Mutations in a nanobody modelled against a Devosia DUF6894 family protein

The starting design was a 115-residue nanobody, modelled with all three CDR loops and part of its framework against a DUF6894 family protein from Devosia. Structures and binding outcomes alike were computed, with nothing measured experimentally. Numbering is sequential along each chain.

Target, possibly a single domain: MPRYFFDIKDDKESSVDSTGIELPNMDAAIREARRALAEMVGESLRDRGNGDIAVRIRDGAEGPVLLEVSLSTTMPDGKPKQK

Starting nanobody: QVQLVESGGALVQPGGSLRLSCAASGFTRSSMIMRWYRQAPGKEREWVAGMLFGYDFKSYEDSVKGRFTISRDDARNTVYLQMNSLKPEDTAVYYCNVEGVRDYWGQGTQVTVSS

Computed backbone of the complex, before any changes:
């Protein structure tokens, strides 16, 4: 099975995956990244974070694949709220 | 803060079995990968086994395949390493690692395989 590496970051922290994990294919890697992002964003927002989180999937052949979530807020005057 | 505490290390004879535990406090479902590493005296720390937090995919270093099994109990926030058919070369300090946005490590538990 190919080996996939998951790098993760939010507005404060990041981690670089130097070990990876064997998965059947990129679709499986993306599916897990989507699951993890959903939990990370939920936790961030509940903890008064900004909800901005990214996962980068590397393998050397099909990658990198980047999944990003961000939240923007537009105030009544049409201006964005500061993060 | 997440804290990881390994336990279950012991002295065993070759061919024996042990189960290591890694109990997490402050653990969250936002974790990505759970892994076991080991470090023998005078050697660099090496990866042993890993599993995804969400999906049931598991991966093993070649020398432990068929002998070691990684698993978890979500209700207890605990990761396990079942080690069977132990050999003297499995002697090491075993470390639990959890990767998410932050990277967390336990303090290690000593496994000694000797007659």
């Amino acid at each position: 099975m190919p080996r996939y590496f998951f790098d993760i970051k939010d507005d404060k922290e990041s981690s670089v995956d130097s070990t990876g994990i064997e998965l059947p294919n990129m679709d499986a890697a993306i599916r897990e990244a989507r699951r993890a992002l959903a939990e990370m964003v939920g936790e961030s927002l509940r903890d008064r974070g900004n909800g901005d989180i990214a996962v980068r999937i590397r393998d050397g052949a099909e990658g990198p694949v980047l999944l990003e979530v961000s939240l923007s807020t537009t105030m009544p005057d049409g201006k964005p709220k500061q993060k | 803060q997440v804290q990881l505490v390994e336990s279950g290390g012991a002295l065993v004879q070759p061919g024996g079995s042990l189960r290591l535990s890694c109990a997490a406090s402050g653990f969250t479902r936002s974790s990505m990968i759970m892994r076991w590493y080991r470090q023998a005296p005078g050697k660099e720390r090496e990866w042993v086994a890993g599993m995804l937090f969400g999906y049931d995919f598991k991966s093993y270093e070649d020398s432990v395949k068929g002998r070691f099994t990684i698993s978890r109990d979500d209700a207890r926030n605990t990761v396990y390493l079942q080690m069977n058919s132990l050999k003297p070369e499995d002697t090491a300090v075993y470390y639990c690692n959890v990767e998410g946005v932050r990277d967390y490590w336990g303090q290690g538990t000593q496994v000694t395989v000797s007659s």

In CDR1, Met32 lay between the target's strand residues Phe6 and Ile8 and its helical Ala33 and Ala36, while Arg35 paired with target Asp17. CDR2 covered target Ile21, Leu23 and Glu32, CDR3 followed the loop around target Ser15, and framework Tyr37 and Trp47 met target Thr19. Each candidate was compared with the template, the best design up to that point.

The first candidate was T28N+S59V. Thr28 in CDR1 had hydrogen-bonded to target Glu43, and Ser59 in CDR2 had grazed target Arg3, Ile21 and Glu22. The pair was predicted to diminish binding. No reliable pose emerged, and neither mutation could be singled out.

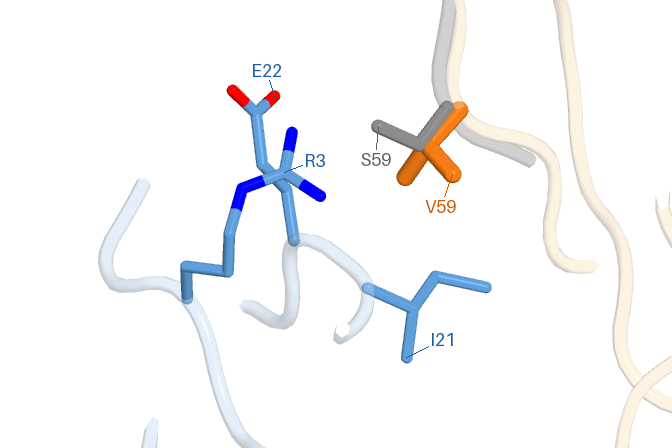
S59V overlaid on the earlier pose near target Arg3, Ile21 and Glu22, with the old side chain gray, the new one orange and target residues blue. Here and below, any dashes link polar atoms that lie close in one sampled model; the text follows the consensus of the predictions, so the two can differ.

S31H altered a CDR1 serine whose backbone bonded to target Arg35. Computed binding went down. The pose was uncertain, but an imidazole may be too bulky beside the helix.

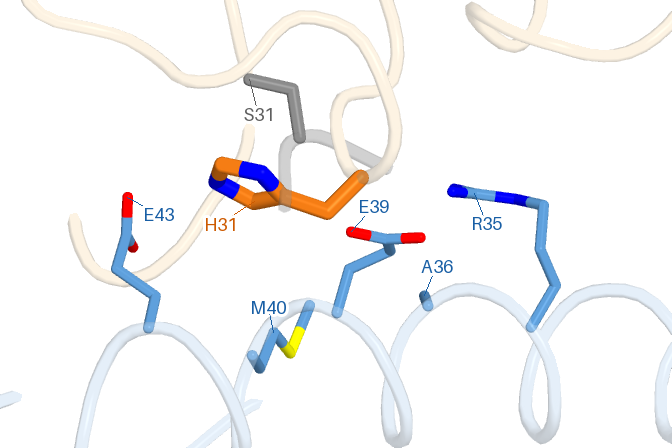
S31H overlaid on the earlier pose near target Arg35, Glu39 and Glu43.

D103N neutralized a CDR3 aspartate with no steady target contact. It was predicted to boost binding and became the template. Asn103 only brushed target Ser15, while binder Val101 traded contact with target Glu13 for Met40. Shedding negative charge near an acidic loop plausibly helped.

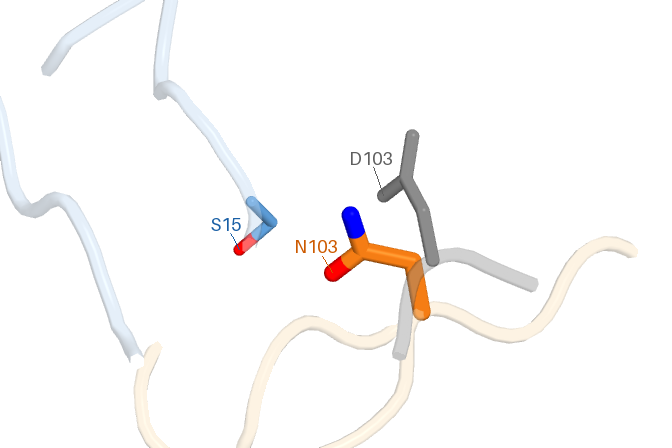
D103N beside target Ser15.

L52I rebranched a CDR2 leucine resting on target Ile21, Leu23 and Glu32. The candidate was predicted to bind far more weakly. It had no dependable pose, though branching nearer the backbone may fit this patch poorly.

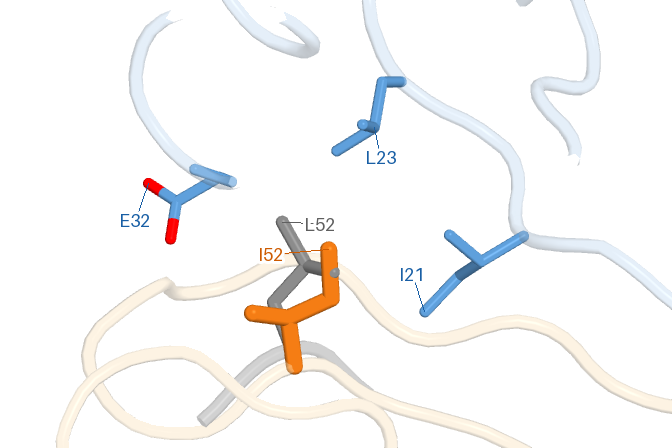
L52I with target Ile21, Leu23 and Glu32.

R29H replaced a CDR1 arginine that lay against target Glu39 and bonded through its backbone to target Arg35. This was predicted to be damaging. Histidine merely skimmed target Glu39 and Glu43, and binder Ser31 also lost its bond to target Arg35, suggesting a looser hold on the helix.

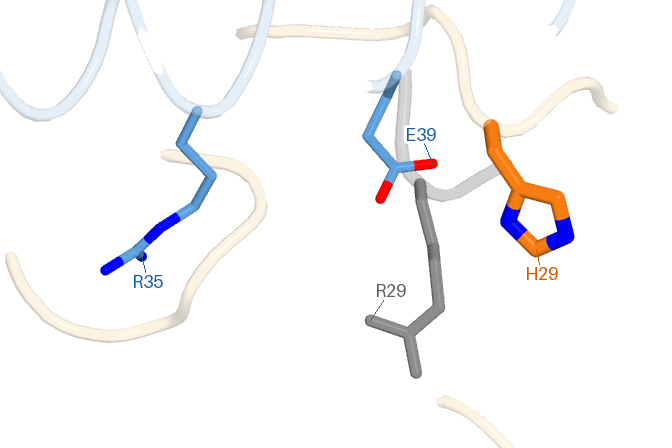
R29H with target Arg35 and Glu39.

G100D added a side chain to CDR3 where glycine had lightly touched target Ile8 and Met40. Computed binding fell sharply. No pose was convincing, but a carboxylate would probably be crowded and poorly solvated there.

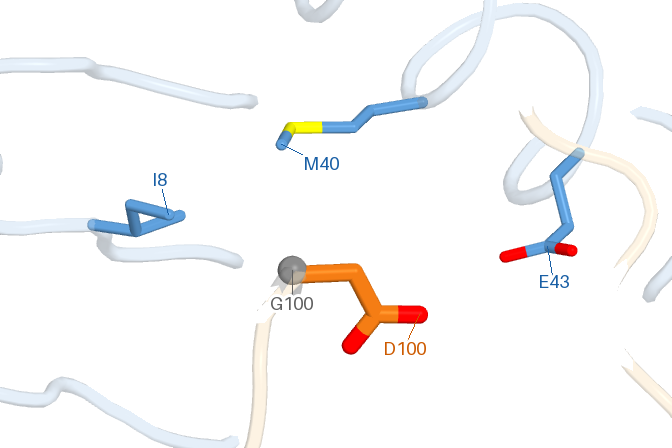
G100D overlaid on the earlier pose near target Ile8, Met40 and Glu43.

E99Q changed a CDR3 glutamate lying close to the like charge of target Asp17. It was predicted to boost binding greatly and was carried forward. Gln99 hydrogen-bonded to the target's Phe6 backbone and Ser15 and packed against Ile8 and Asp17. The amide apparently relieved repulsion while supplying a hydrogen-bond donor.

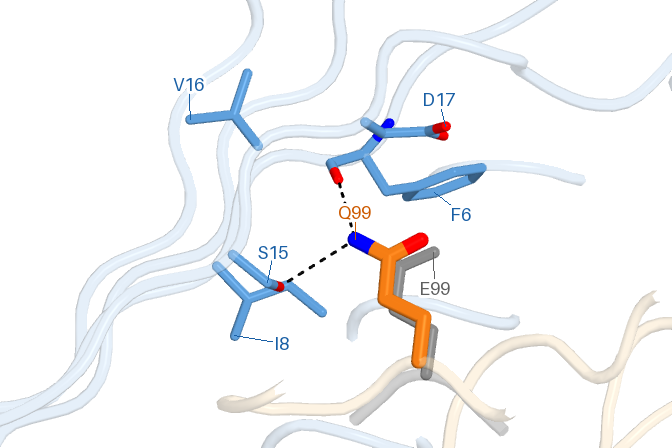
E99Q with target Phe6, Ile8, Ser15 and Asp17.

In S30P+V101A, the CDR1 serine had bonded to target Glu43 and touched Glu39 and Met40; the CDR3 valine had contacted target Ile8, Lys9, Asp10, Glu13 and Met40. The pair was predicted to be severely damaging. Pro30 made no lasting contact, and Ala101 kept the backbone bond to target Ser15 but packed only against Lys9 and Asp10. Either loss could have mattered.

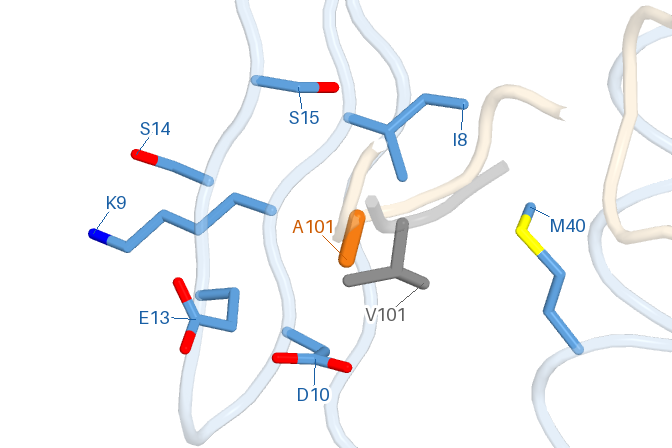
V101A with target Ile8, Lys9, Asp10, Glu13 and Ser15.

M32K+F53W changed the methionine nestled among target Phe6, Ile8, Ala33, Ala36 and Val55, and a CDR2 phenylalanine leaning on target Arg35. Much weaker binding was predicted. The pose was unresolved; burying lysine in a nonpolar pocket seems costly, although its effect was not isolated.

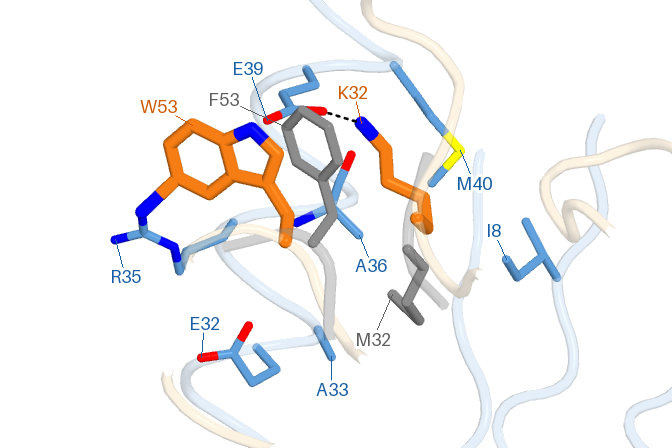
M32K+F53W with target Ile8, Ala33, Arg35 and Ala36.

I33N+R35Y altered two CDR1 residues: Ile33 had covered target Phe6 and Ile21, and Arg35 had engaged target Asp17, Thr19 and the Gly20 backbone. Computed binding dropped steeply. Asn33 made only glancing contacts, while Tyr35 hydrogen-bonded to target Asp17 and Gly20 without a salt bridge. Lost nonpolar packing, lost charge pairing or both could be responsible.

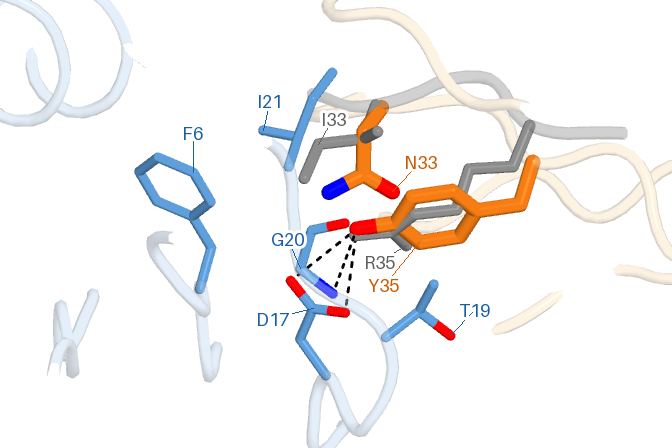
I33N+R35Y with target Phe6, Asp17, Gly20 and Ile21.

M32Y+Q99M exchanged the pocket-filling methionine and the glutamine bonded to target Phe6 and Ser15. Together they were predicted to diminish binding greatly. No trustworthy pose resulted. Tyrosine may overfill the pocket, and methionine cannot reproduce the amide's bonds, but the effects were inseparable.

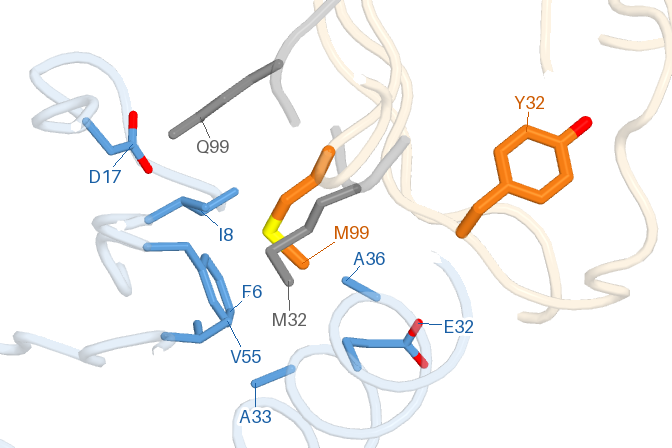
M32Y+Q99M with target Phe6, Ile8, Asp17 and Ala36.

S59A removed a hydroxyl from a serine that now touched target Ile21 and bonded to both backbone and side chain of Glu22. It was predicted to be tolerated, with binding about unchanged, and the template kept serine. Alanine scarcely touched either residue, so those bonds probably contributed little.

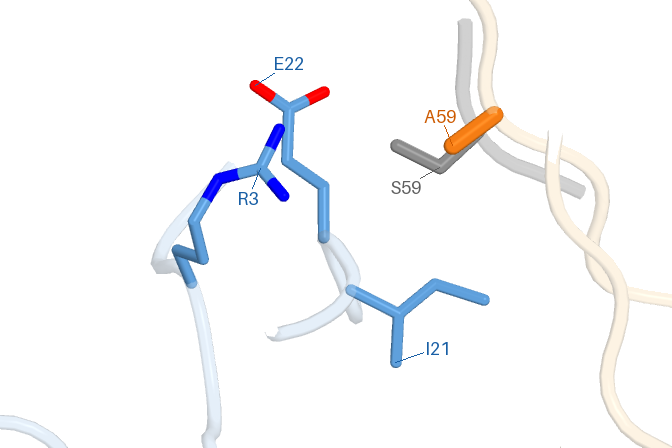
S59A with target Arg3, Ile21 and Glu22.

L52F+D56E enlarged the leucine on target Ile21, Leu23 and Glu32 and lengthened a CDR2 aspartate without steady contacts. The pair was predicted to be advantageous and became the template. Phe52 kept leucine's partners and reached target Phe6, whereas Glu56 approached the like-charged target Glu32. Fuller aromatic packing is the likelier explanation, though neither mutation was tried alone.

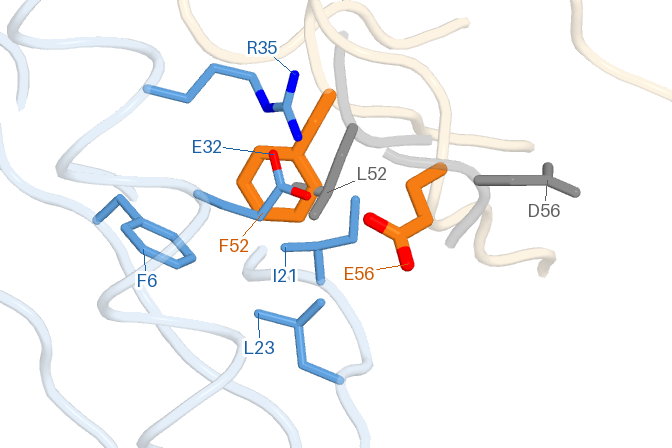
L52F+D56E with target Phe6, Ile21, Leu23 and Glu32.

F52Y added a hydroxyl to that ring, which lay on target Phe6, Ile21, Leu23 and Glu32. Computed binding declined. Tyr52 bonded to target Asp17 and the Gly20 backbone but left Leu23 and Glu32, and binder Ser30 lost contacts with the helix. The new bonds seemingly drew the ring out of position.

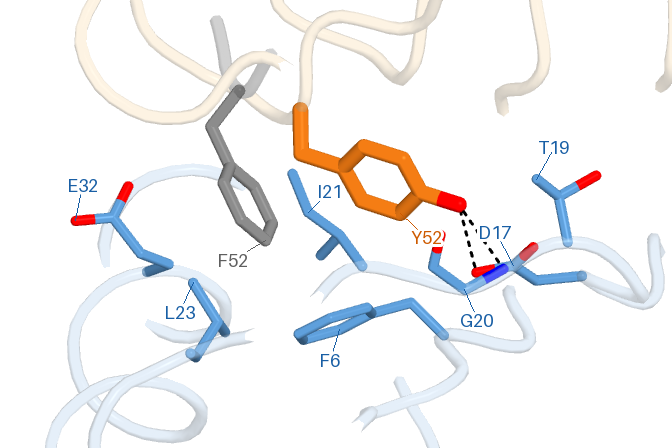
F52Y with target Phe6, Asp17, Gly20, Ile21 and Leu23.

R29T+G50N replaced Arg29, by now without steady contacts, and a CDR2 glycine grazing target Ile21. This candidate was predicted to bind more weakly. Thr29 brushed target Glu43, and Asn50 touched target Ile21 and bonded to the Gly20 backbone. Binder Ile33 and Arg35 lost their respective contacts with those two residues, so asparagine may have displaced them.

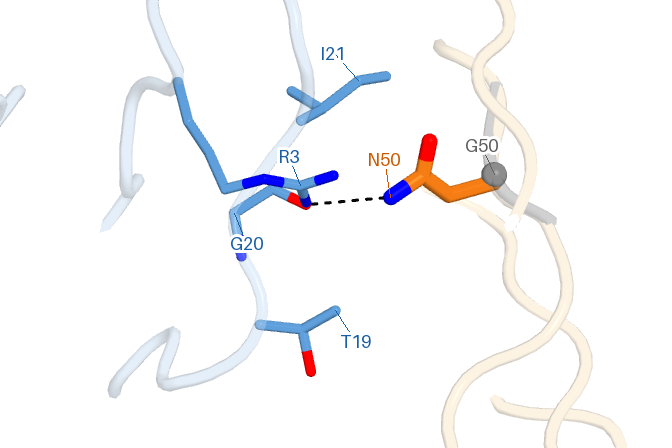
G50N with target Thr19, Gly20 and Ile21.

R35A truncated the binder arginine that paired with target Asp17, touched Thr19 and bonded to Gly20. The mutation was predicted to be highly damaging. Alanine held no steady contact, and binder Ile33 lost target Phe6 and Ile21, suggesting that the arginine also secured neighbouring packing.

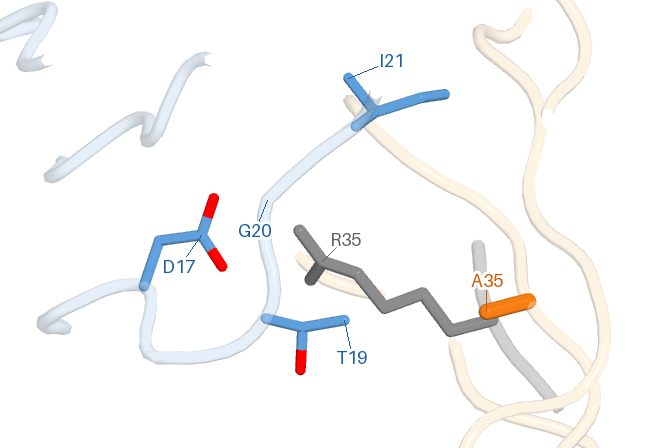
R35A with target Asp17, Thr19 and Gly20.

Q99G removed the side chain that bonded to target Phe6 and Ser15 and touched Ile8. Computed binding went down substantially. Glycine made no stable contact, and binder Val101 lost its backbone bond to target Ser15. Glutamine's value therefore seemed to extend beyond lacking a charge.

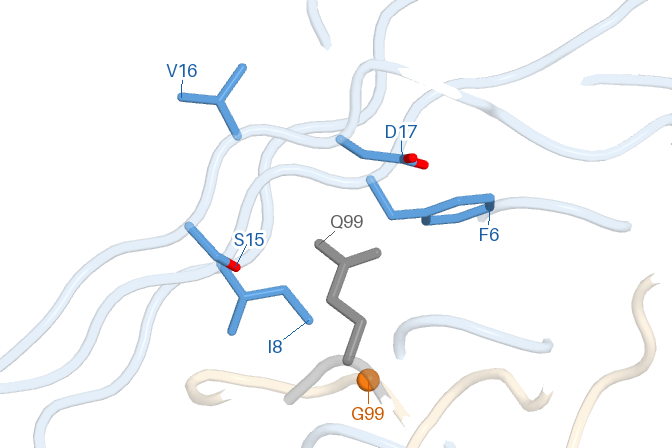
Q99G with target Phe6, Ile8 and Ser15.

F52D substituted a carboxylate for the ring on target Phe6, Ile21, Leu23 and Glu32. Far weaker binding was predicted. The pose was indeterminate, but aspartate would presumably leave nonpolar surface uncovered and repel target Glu32.

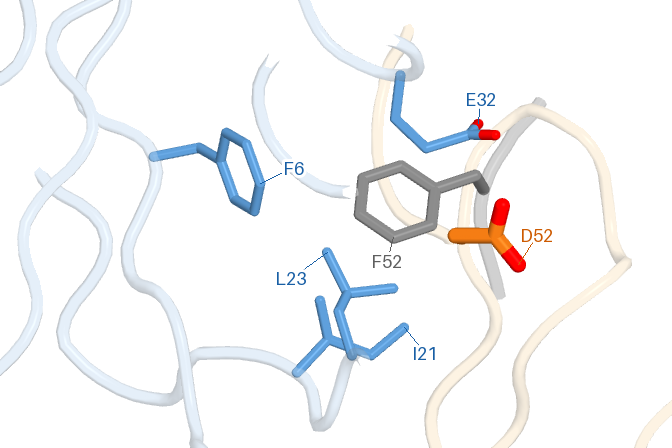
F52D with target Phe6, Ile21, Leu23 and Glu32.

F53R+F57Y changed two CDR2 phenylalanines: Phe53 now lacked steady contacts, while Phe57 rested on target Leu23, Pro24, Ala28 and Glu32. The candidate was predicted to bind more tightly and was retained. Tyr57 preserved that packing and added a hydrogen bond to target Arg31; Arg53 only skimmed target Arg35 and Glu39. The new bond or the positive charge near an acidic surface may have helped.

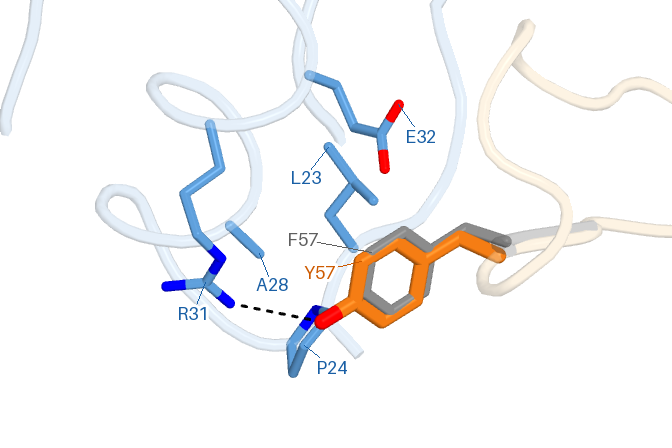
F57Y with target Leu23, Pro24, Ala28, Arg31 and Glu32.

The best design overall was thus L52F+F53R+D56E+F57Y+E99Q+D103N, predicted to bind far more tightly than the start, with a confidently modelled interface.

Final nanobody: QVQLVESGGALVQPGGSLRLSCAASGFTRSSMIMRWYRQAPGKEREWVAGMFRGYEYKSYEDSVKGRFTISRDDARNTVYLQMNSLKPEDTAVYYCNVQGVRNYWGQGTQVTVSS

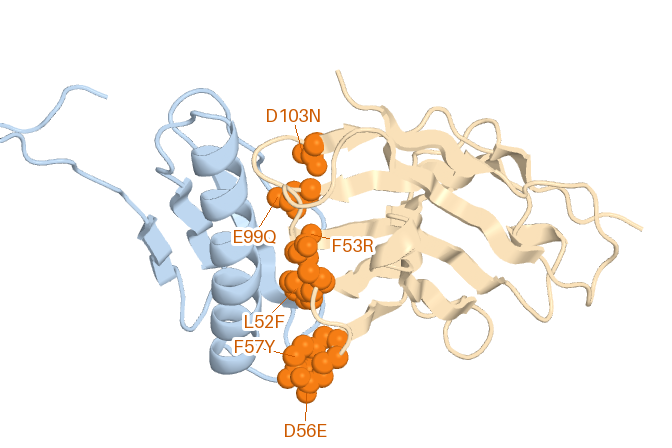
The final complex, with the target pale blue, the binder pale orange and side chains differing from the start as orange spheres.

Against this target, the predictions favor a nonpolar core: binder Met32 between strand and helix, Ile33 on target Phe6 and Ile21, and Phe52 extending to target Leu23. Support for Met32 and Ile33 came only from contacts and paired mutations. Around that core, they favor binder Arg35 opposite target Asp17, a neutral amide at position 99 bonding to target Phe6 and Ser15, and an aromatic residue at 57, possibly best as tyrosine. Binder Ser30 and Val101 held the edges, while the hydroxyl of Ser59 appeared dispensable.

The predictions disfavor acidic residues at binder positions 52, 99, 100 and 103, isoleucine or tyrosine at 52, histidine at 29 or 31, and truncation at 35 or 99. New hydrogen bonds appeared to offer little when they came at the expense of established packing.